The binding site on this bacterial DUF433-containing protein mixes exposed hydrophobic side chains with charged and polar ones, and includes a strand with backbone groups available for pairing. A binder has to cover the nonpolar surface without stranding the polar groups. The binder here is a nanobody, and both chains are numbered sequentially.

Target: MNFVGRYIVTDPSICHGKPTFRGTRIFVKDVLEQVACGMAWESILEDWHGSITKEAITEAVQNHLRF

Starting nanobody: QVQLQESGGGSVQAGGSLTLSCAASGYPISRLDVGWFRQAPGKENEGVAAIDSSRGTTTYADSVKGRFTISRDNAKDTVYLRMNSLKPEDTAIYYCASISPLGEGSVLVLYWGQGTQVTVSS

Structure prediction before any mutation:
Amino acid sequence: MNFVGRYIVTDPSICHGKPTFRGTRIFVKDVLEQVACGMAWESILEDWHGSITKEAITEAVQNHLRF
Amino acid sequence: QVQLQESGGGSVQAGGSLTLSCAASGYPISRLDVGWFRQAPGKENEGVAAIDSSRGTTTYADSVKGRFTISRDNAKDTVYLRMNSLKPEDTAIYYCASISPLGEGSVLVLYWGQGTQVTVSS
Repeated sequence: MNFVGRYIVTDPSICHGKPTFRGTRIFVKDVLEQVACGMAWESILEDWHGSITKEAITEAVQNHLRF
Repeated sequence: QVQLQESGGGSVQAGGSLTLSCAASGYPISRLDVGWFRQAPGKENEGVAAIDSSRGTTTYADSVKGRFTISRDNAKDTVYLRMNSLKPEDTAIYYCASISPLGEGSVLVLYWGQGTQVTVSS
């Protein structure tokens, strides 16, 4: 229902509305933690068996902000 | 779908005050975690203040603590940012946004407002 961007969604029926990648049950938070740990993006894609793309990770990174 | 509209921006002399408003439509503000962000020319977006939906807990960037106050009026579906003791370095486009907290002061922005300009002259 709630569409955040091209690749990221919030949907109350999926994972209690936590942000996930469209078409998956993969939490955006988990992928952002992999990026923050310095994982090569190719390795991140392999960890998720190709279920997400570099473009999806880019969208997550672009909308990730700190206080 | 939620829509957020900022208002209240403008020009002010250093030391002055402004209050920004963020009006929500399409979804009740009482169910949103809301943040204020700003972008100065040539700089990345910076988190300014946030208020959560559950307990109304507020968070502030160190650069604005003691000068800015975030608040929410659920009856008006509006979040406010009261800015006191303004400095030239507060000059920026200010955005309200619906956010999802990620822990450790980190958030994912879900929906951006359109932005309102604040200019502080010396």

All structures and effects on binding come from computational prediction, not measurement. Initially, the nanobody's CDR3 pairs backbone to backbone with target N63, L65 and F67, while its framework and CDR2 help cover L65 and F67. Each design is compared with the baseline, the best design up to that point. Edited residues always belong to the binder, and the residues they touch belong to the target.

Design 1 is L102→F/S106→A/L110→P, all in CDR3. L102 grazes target K29, L32 and H64, S106 hydrogen-bonds to H64, and L110 rests on V4 and T10. The edits make predicted binding weaker, and no reliable pose emerges. Alanine lacks serine's hydroxyl, and proline may distort the paired strand.

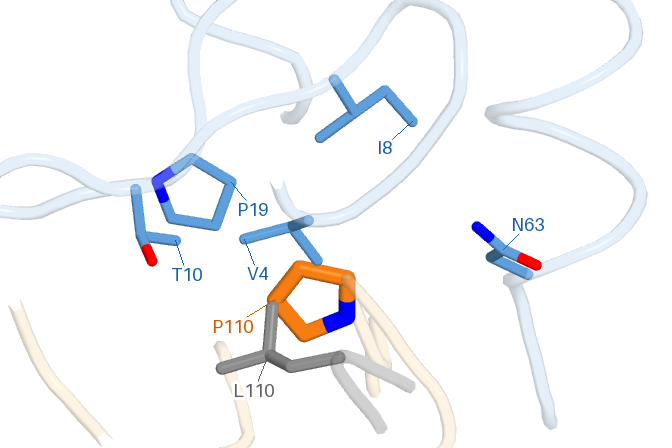
L110→P near target V4, T10 and P19, with the old side chain gray, the new one orange and target residues blue. Each close-up shows one of several predicted models, with close polar atoms joined by dashes; the text follows the consensus of the predictions, so the two can differ.

Design 2, S100→I/S106→V, replaces CDR3 serines that contact target P19 and H64, respectively. The prediction flags a possible affinity loss. The binder's position is uncertain, but valine cannot reproduce the hydrogen bond to H64, and isoleucine may crowd P19.

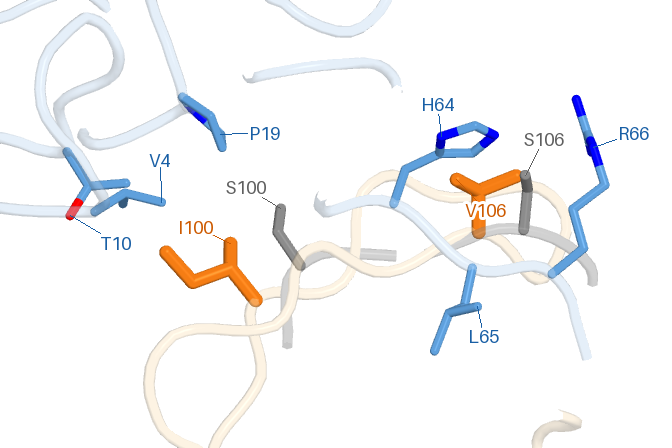
S100→I/S106→V near target P19, H64 and R66.

Design 3 is V109→Y/L110→H. The backbone of V109 pairs with target N63, and L110 contacts V4 and T10. Against the baseline, computed binding is judged far worse, with no dependable complex. Tyrosine may be too bulky at 109, or histidine too polar at 110.

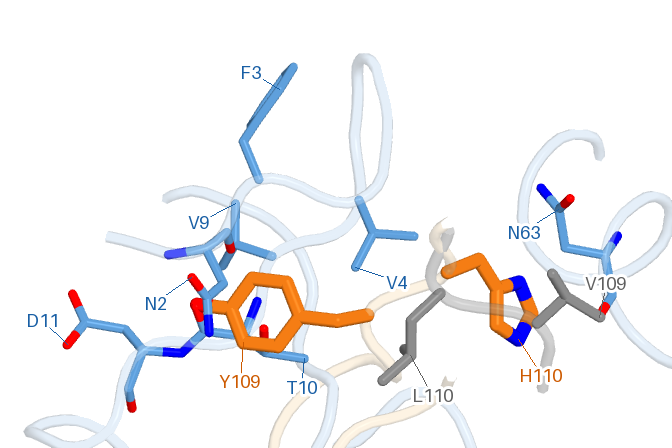
V109→Y/L110→H, overlaid on the earlier pose, near target V4, T10 and N63.

Design 4, T59→L/L110→Y, changes a CDR2 threonine lying against target F67 and the leucine on V4 and T10. In predicted binding it is an improvement, and it becomes the baseline. Binder L59 still covers F67. Y110 contacts target V4, G5, E59 and N63 and hydrogen-bonds to E59, suggesting that a ring tipped with a hydroxyl suits this mixed patch. Binder L102 gains contact with P19, and L108 with I8 and H64, while framework N45 leaves L65 and W112 loses its hydrogen bond to N63. Either edit could contribute to the gain.

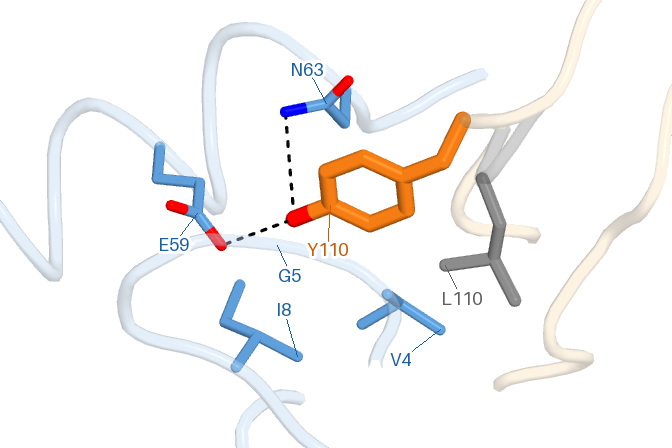
L110→Y near target V4, G5, E59 and N63, with the old binder overlaid on the new pose.

Design 5 alters the binder by R31→D/L32→I/V107→Y. In CDR1, R31 grazes target N2 and L32 has no stable contact, while V107 pairs with L65 and lies against L65 and F67. The modelled grip tightens, and all three edits carry forward. Y107 keeps the backbone pairing and packs against F67, and binder L102 settles onto K29. Neither new CDR1 residue makes a lasting contact, so aromatic packing is a plausible, though not isolated, cause.

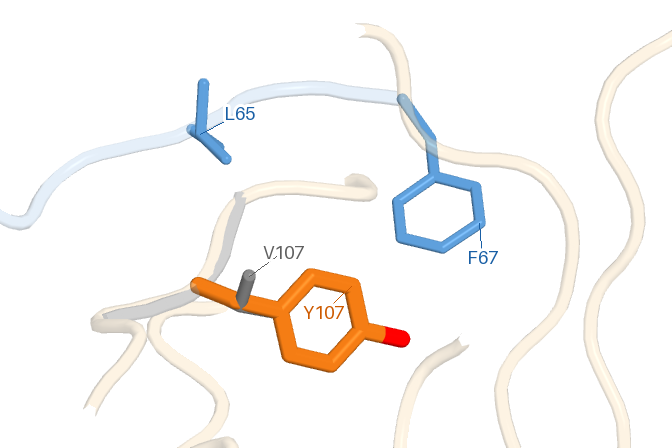
V107→Y beside target L65 and F67.

Design 6, L59→F/Y110→H, replaces the leucine on target F67 and the tyrosine bonded to target E59. Versus the baseline, it is predicted to bind far worse, and its placement is unresolved. The shorter histidine may not reach E59, and phenylalanine may crowd F67.

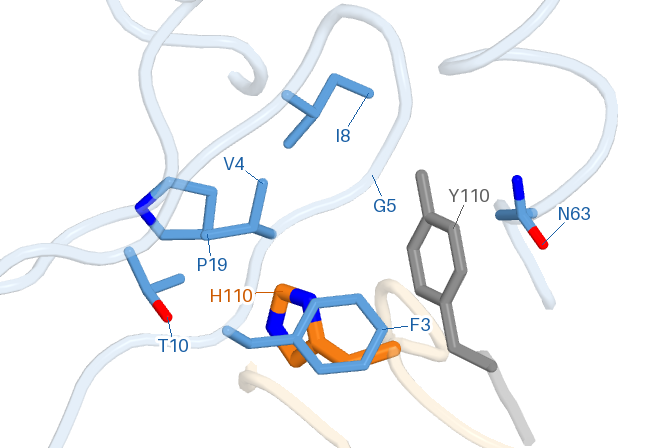
Y110→H near target V4, G5 and N63.

Design 7 is Y27→R/S100→N/V109→I. Y27 in CDR1 brushes target N2, S100 brushes V4, T10 and P19, and V109 pairs with N63 and contacts L65. The edits make predicted binding much weaker, leaving no credible pose. Space around 100 or 109 may be tight enough to exclude even modest enlargements.

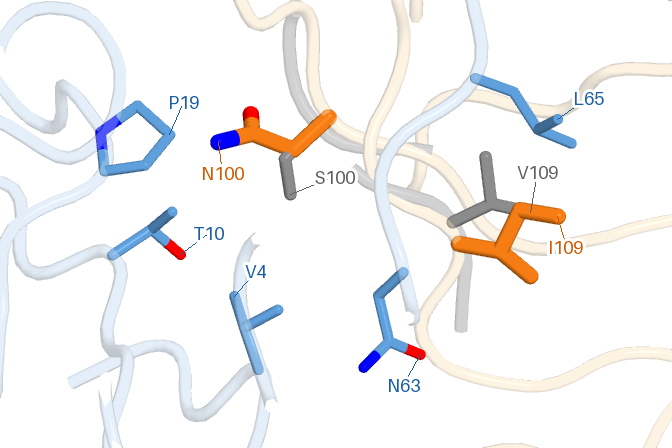
S100→N/V109→I, overlaid on the earlier pose, near target P19, N63 and L65.

Design 8 is P101→E/Y107→N. P101 lightly touches target P19, and Y107 pairs with L65 and covers F67. The model points to a possible affinity loss. E101 remains peripheral, and N107 keeps the backbone bond but leaves F67. Binder S106 gains packing on H64, while L102 slips off V28 and K29. Backbone pairing apparently cannot make up for lost hydrophobic contact.

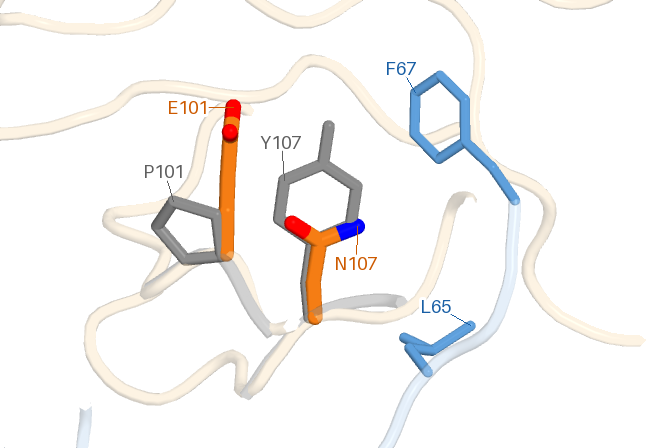
P101→E/Y107→N, with target L65 and F67.

Design 9, Y27→S/L102→D, replaces the tyrosine near target N2 and the leucine now seated on P19, V28 and K29. Its computed binding is judged far worse than the baseline's, with no trustworthy arrangement. Burying a carboxylate against P19 and V28 is probably costly, even with K29 nearby.

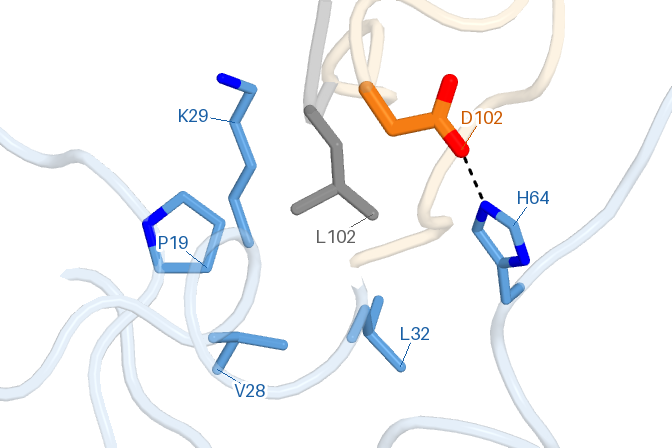
L102→D near target P19, V28 and K29.

Design 10 is G105→F/V109→N. Both original residues form backbone hydrogen bonds, to target F67 and N63 respectively, and V109 also contacts L65. In predicted binding this is a large step backward, and no convincing pose is found. The loop may need glycine's flexibility, and asparagine is a poor partner for L65.

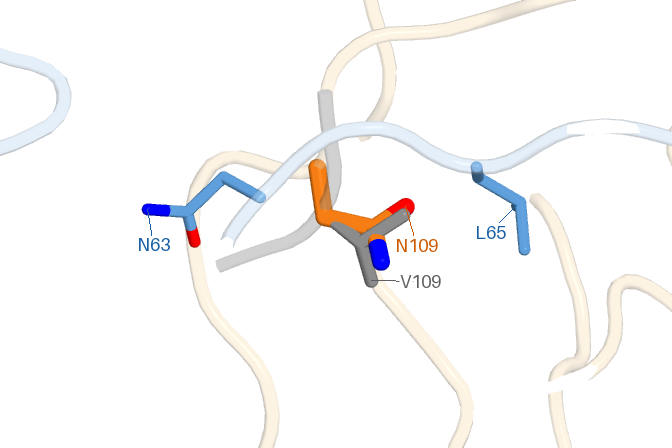
V109→N beside target N63 and L65.

Design 11 introduces S100→R/L102→I/S106→E. S100 skims target V4, T10 and P19, L102 covers P19, V28 and K29, and S106 bonds to H64. The modelled grip loosens sharply, and the binding mode is undefined. Long charged side chains may not fit the serine sites, and isoleucine branches closer to the backbone than leucine does.

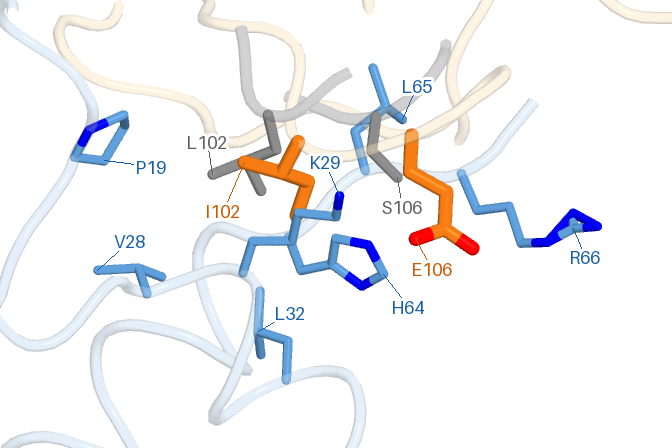
L102→I/S106→E near target P19, V28, K29 and H64.

Design 12 is Y27→W/L102→E/V109→F, at residues touching target N2, the P19/V28/K29 patch and N63/L65, respectively. It is expected to bind far worse than the baseline and has no reliable pose. Charge at 102 and bulk at 109 are both plausible causes.

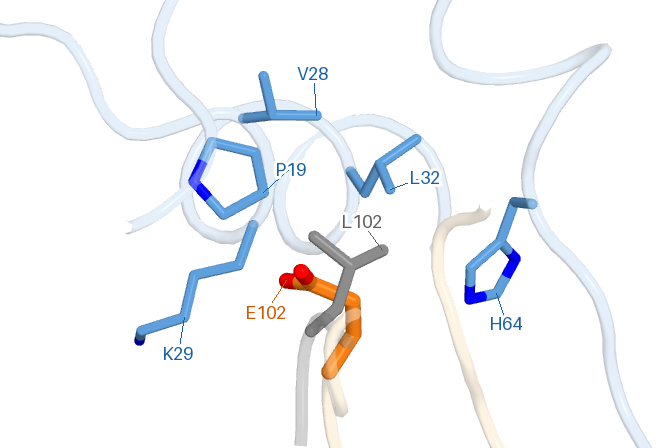
L102→E near target P19, V28 and K29.

Design 13, Y27→N/Y110→L, removes the tyrosine near target N2 and the one spanning V4, G5, E59 and N63. This makes predicted binding much weaker. N27 has no steady partner, and the restored L110 retains only V4, without the E59 hydrogen bond. Binder L102 also leaves P19 and V28, and L108 leaves I8. Y110 may therefore help seat the whole loop, although the edit at 27 could contribute.

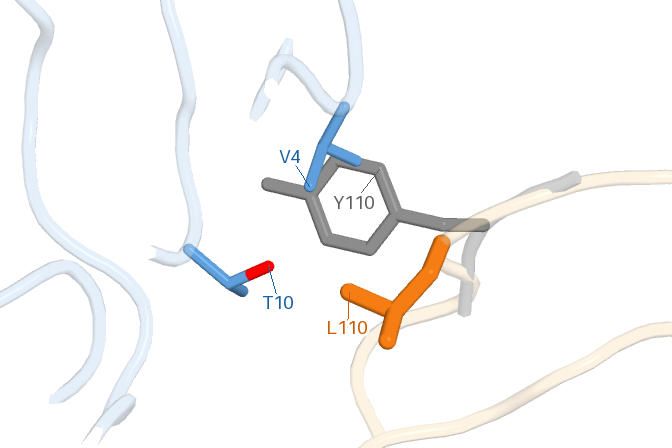
Y110→L near target V4 and T10, with the old binder overlaid on the new pose.

Design 14 is L102→S/S106→T, replacing the leucine on target P19, V28 and K29 and the serine bonded to H64. The prediction flags a likely large affinity loss and yields no dependable complex. Serine probably leaves the hydrophobic patch uncovered, while threonine keeps a hydroxyl but adds a methyl that may not fit.

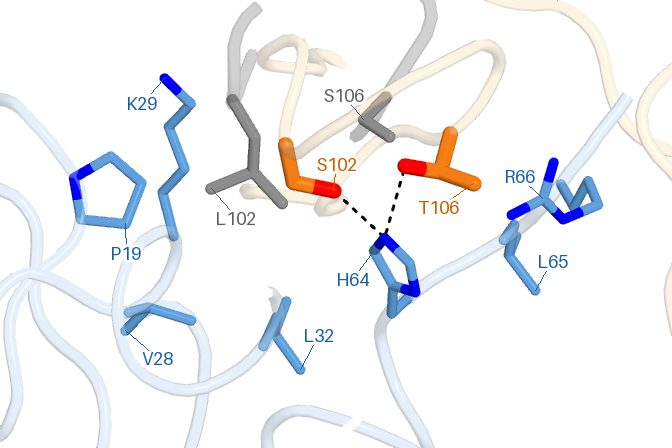
L102→S/S106→T near target P19, V28 and H64.

Design 15 is R55→G/E104→D. R55 in CDR2 has no persistent contact, and E104 in CDR3 only grazes target R66. Computed binding is judged better, making this the baseline. G55 stays clear of the target. D104 forms a salt bridge and a backbone hydrogen bond with R66 and contacts K29, despite the like charge of nearby E33. Binder S106 now packs against H64 and R66, while G105 and Y111 lose hydrogen bonds to the backbones of F67 and F3. The shorter acid seems better placed for R66, though removing R55 may also help.

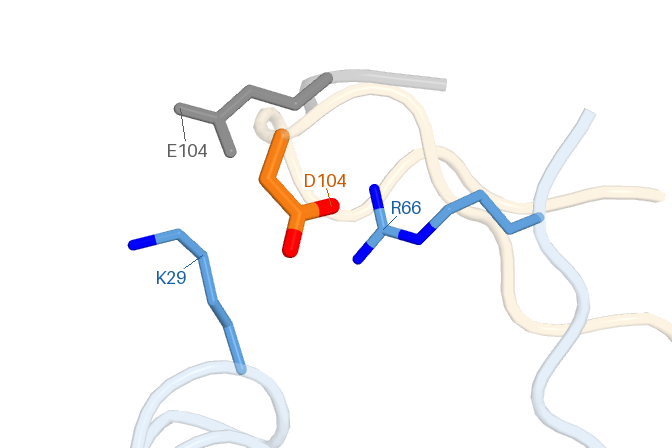
E104→D with target K29 and R66.

Design 16, L102→N/Y107→H, replaces the side chains covering target P19, V28 and K29 and target F67. In predicted binding it falls far behind the baseline, and its pose is uncertain. Both edits add polarity against largely nonpolar surfaces, which probably weakens packing.

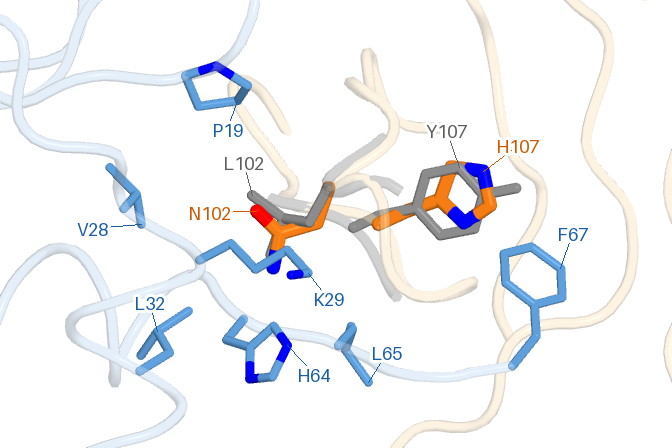
L102→N/Y107→H, overlaid on the earlier pose, near target P19, V28 and F67.

Design 17 alters the binder by S106→H/Y107→V. S106 bonds to target H64 and contacts R66, while Y107 pairs with L65 and covers F67. The modelled grip loosens greatly. H106 keeps the serine's contacts, V107 touches L65 and F67, and binder G105 regains its bond to F67. However, D104 loses K29 and the R66 salt bridge, and Y110 leaves G5. The cost may lie in these neighboring losses, since the edited sites explain little.

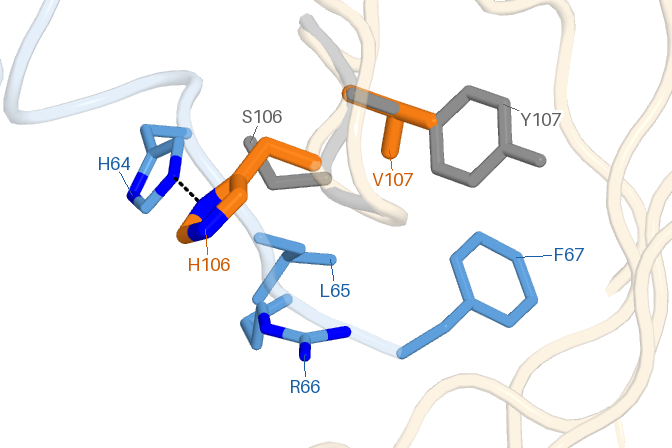
S106→H/Y107→V along target H64, L65, R66 and F67.

Design 18, L102→F/S106→N, changes the leucine on target P19, V28 and K29 and the serine against H64 and R66. It is predicted to bind far worse than the baseline, with no credible placement. Each edit preserves general chemical character but adds size, suggesting that shape matters at one or both sites.

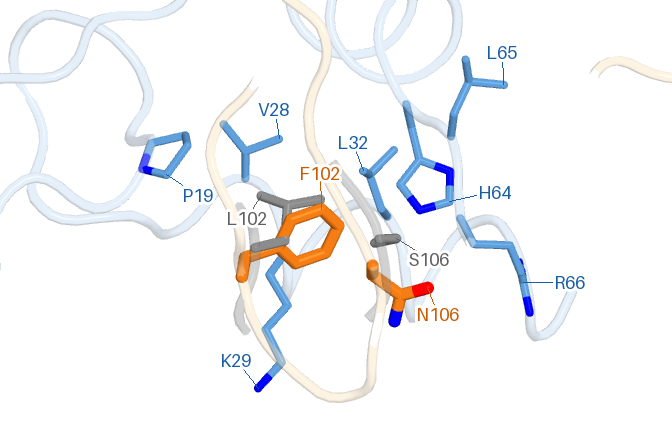
L102→F/S106→N near target V28, H64 and R66.

Design 19 is P101→I/L102→I/Y111→W. P101 skims target P19, L102 covers P19, V28 and K29, and Y111 rests on F3 and bonds to the V4 backbone. The edits make predicted binding much weaker, and the pose is unresolved. Losing proline's rigidity, leucine's shape or tyrosine's hydroxyl could each be responsible.

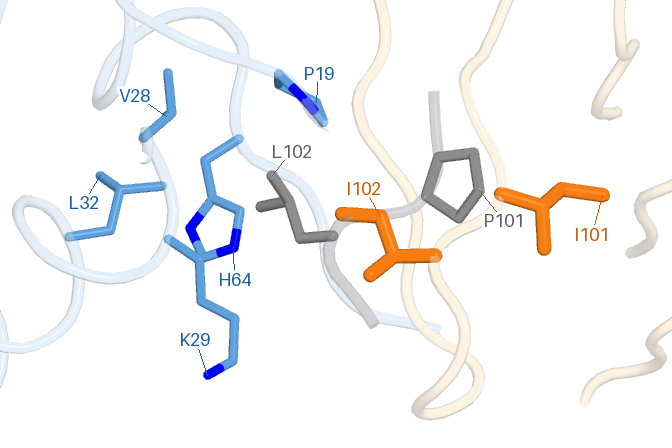
P101→I/L102→I, overlaid on the earlier pose, near target P19, V28 and K29.

The best overall is design 15, carrying R31→D/L32→I/R55→G/T59→L/E104→D/V107→Y/L110→Y. It is predicted to bind far better than the starting nanobody, with moderate confidence in the interface.

Final nanobody: QVQLQESGGGSVQAGGSLTLSCAASGYPISDIDVGWFRQAPGKENEGVAAIDSSGGTTLYADSVKGRFTISRDNAKDTVYLRMNSLKPEDTAIYYCASISPLGDGSYLVYYWGQGTQVTVSS

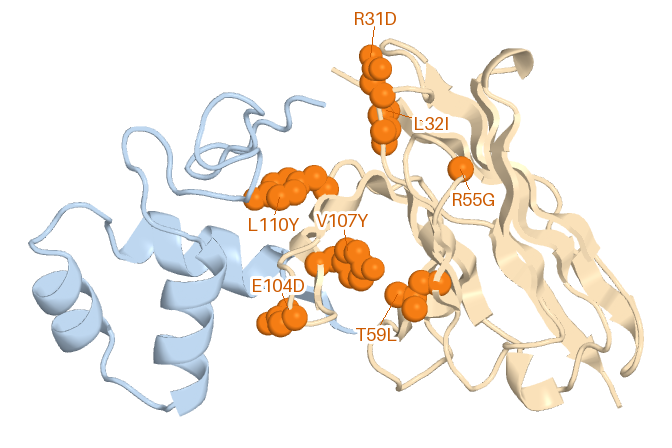
The final complex, with the target pale blue, the binder pale orange and side chains that differ from the start as orange spheres.

For this target, the predictions favor a CDR3 that pairs through binder positions 107 and 109 with the backbone of target L65 and N63. Binder F37, A50, L59, Y107 and W112 supply nonpolar cover for target L65 and F67, and leucines at 102 and 108 cover P19 and V28. The preferred polar contacts are an aspartate at 104 for target R66, a serine at 106 for H64 and a tyrosine at 110 for E59, with Y111 resting on F3.

The predictions disfavor polar or reshaped side chains at 102, replacement of S100, S106 or V109, and loss of the tyrosines at 107 and 110. Because every design combines edits, these preferences are inferences from recurring patterns.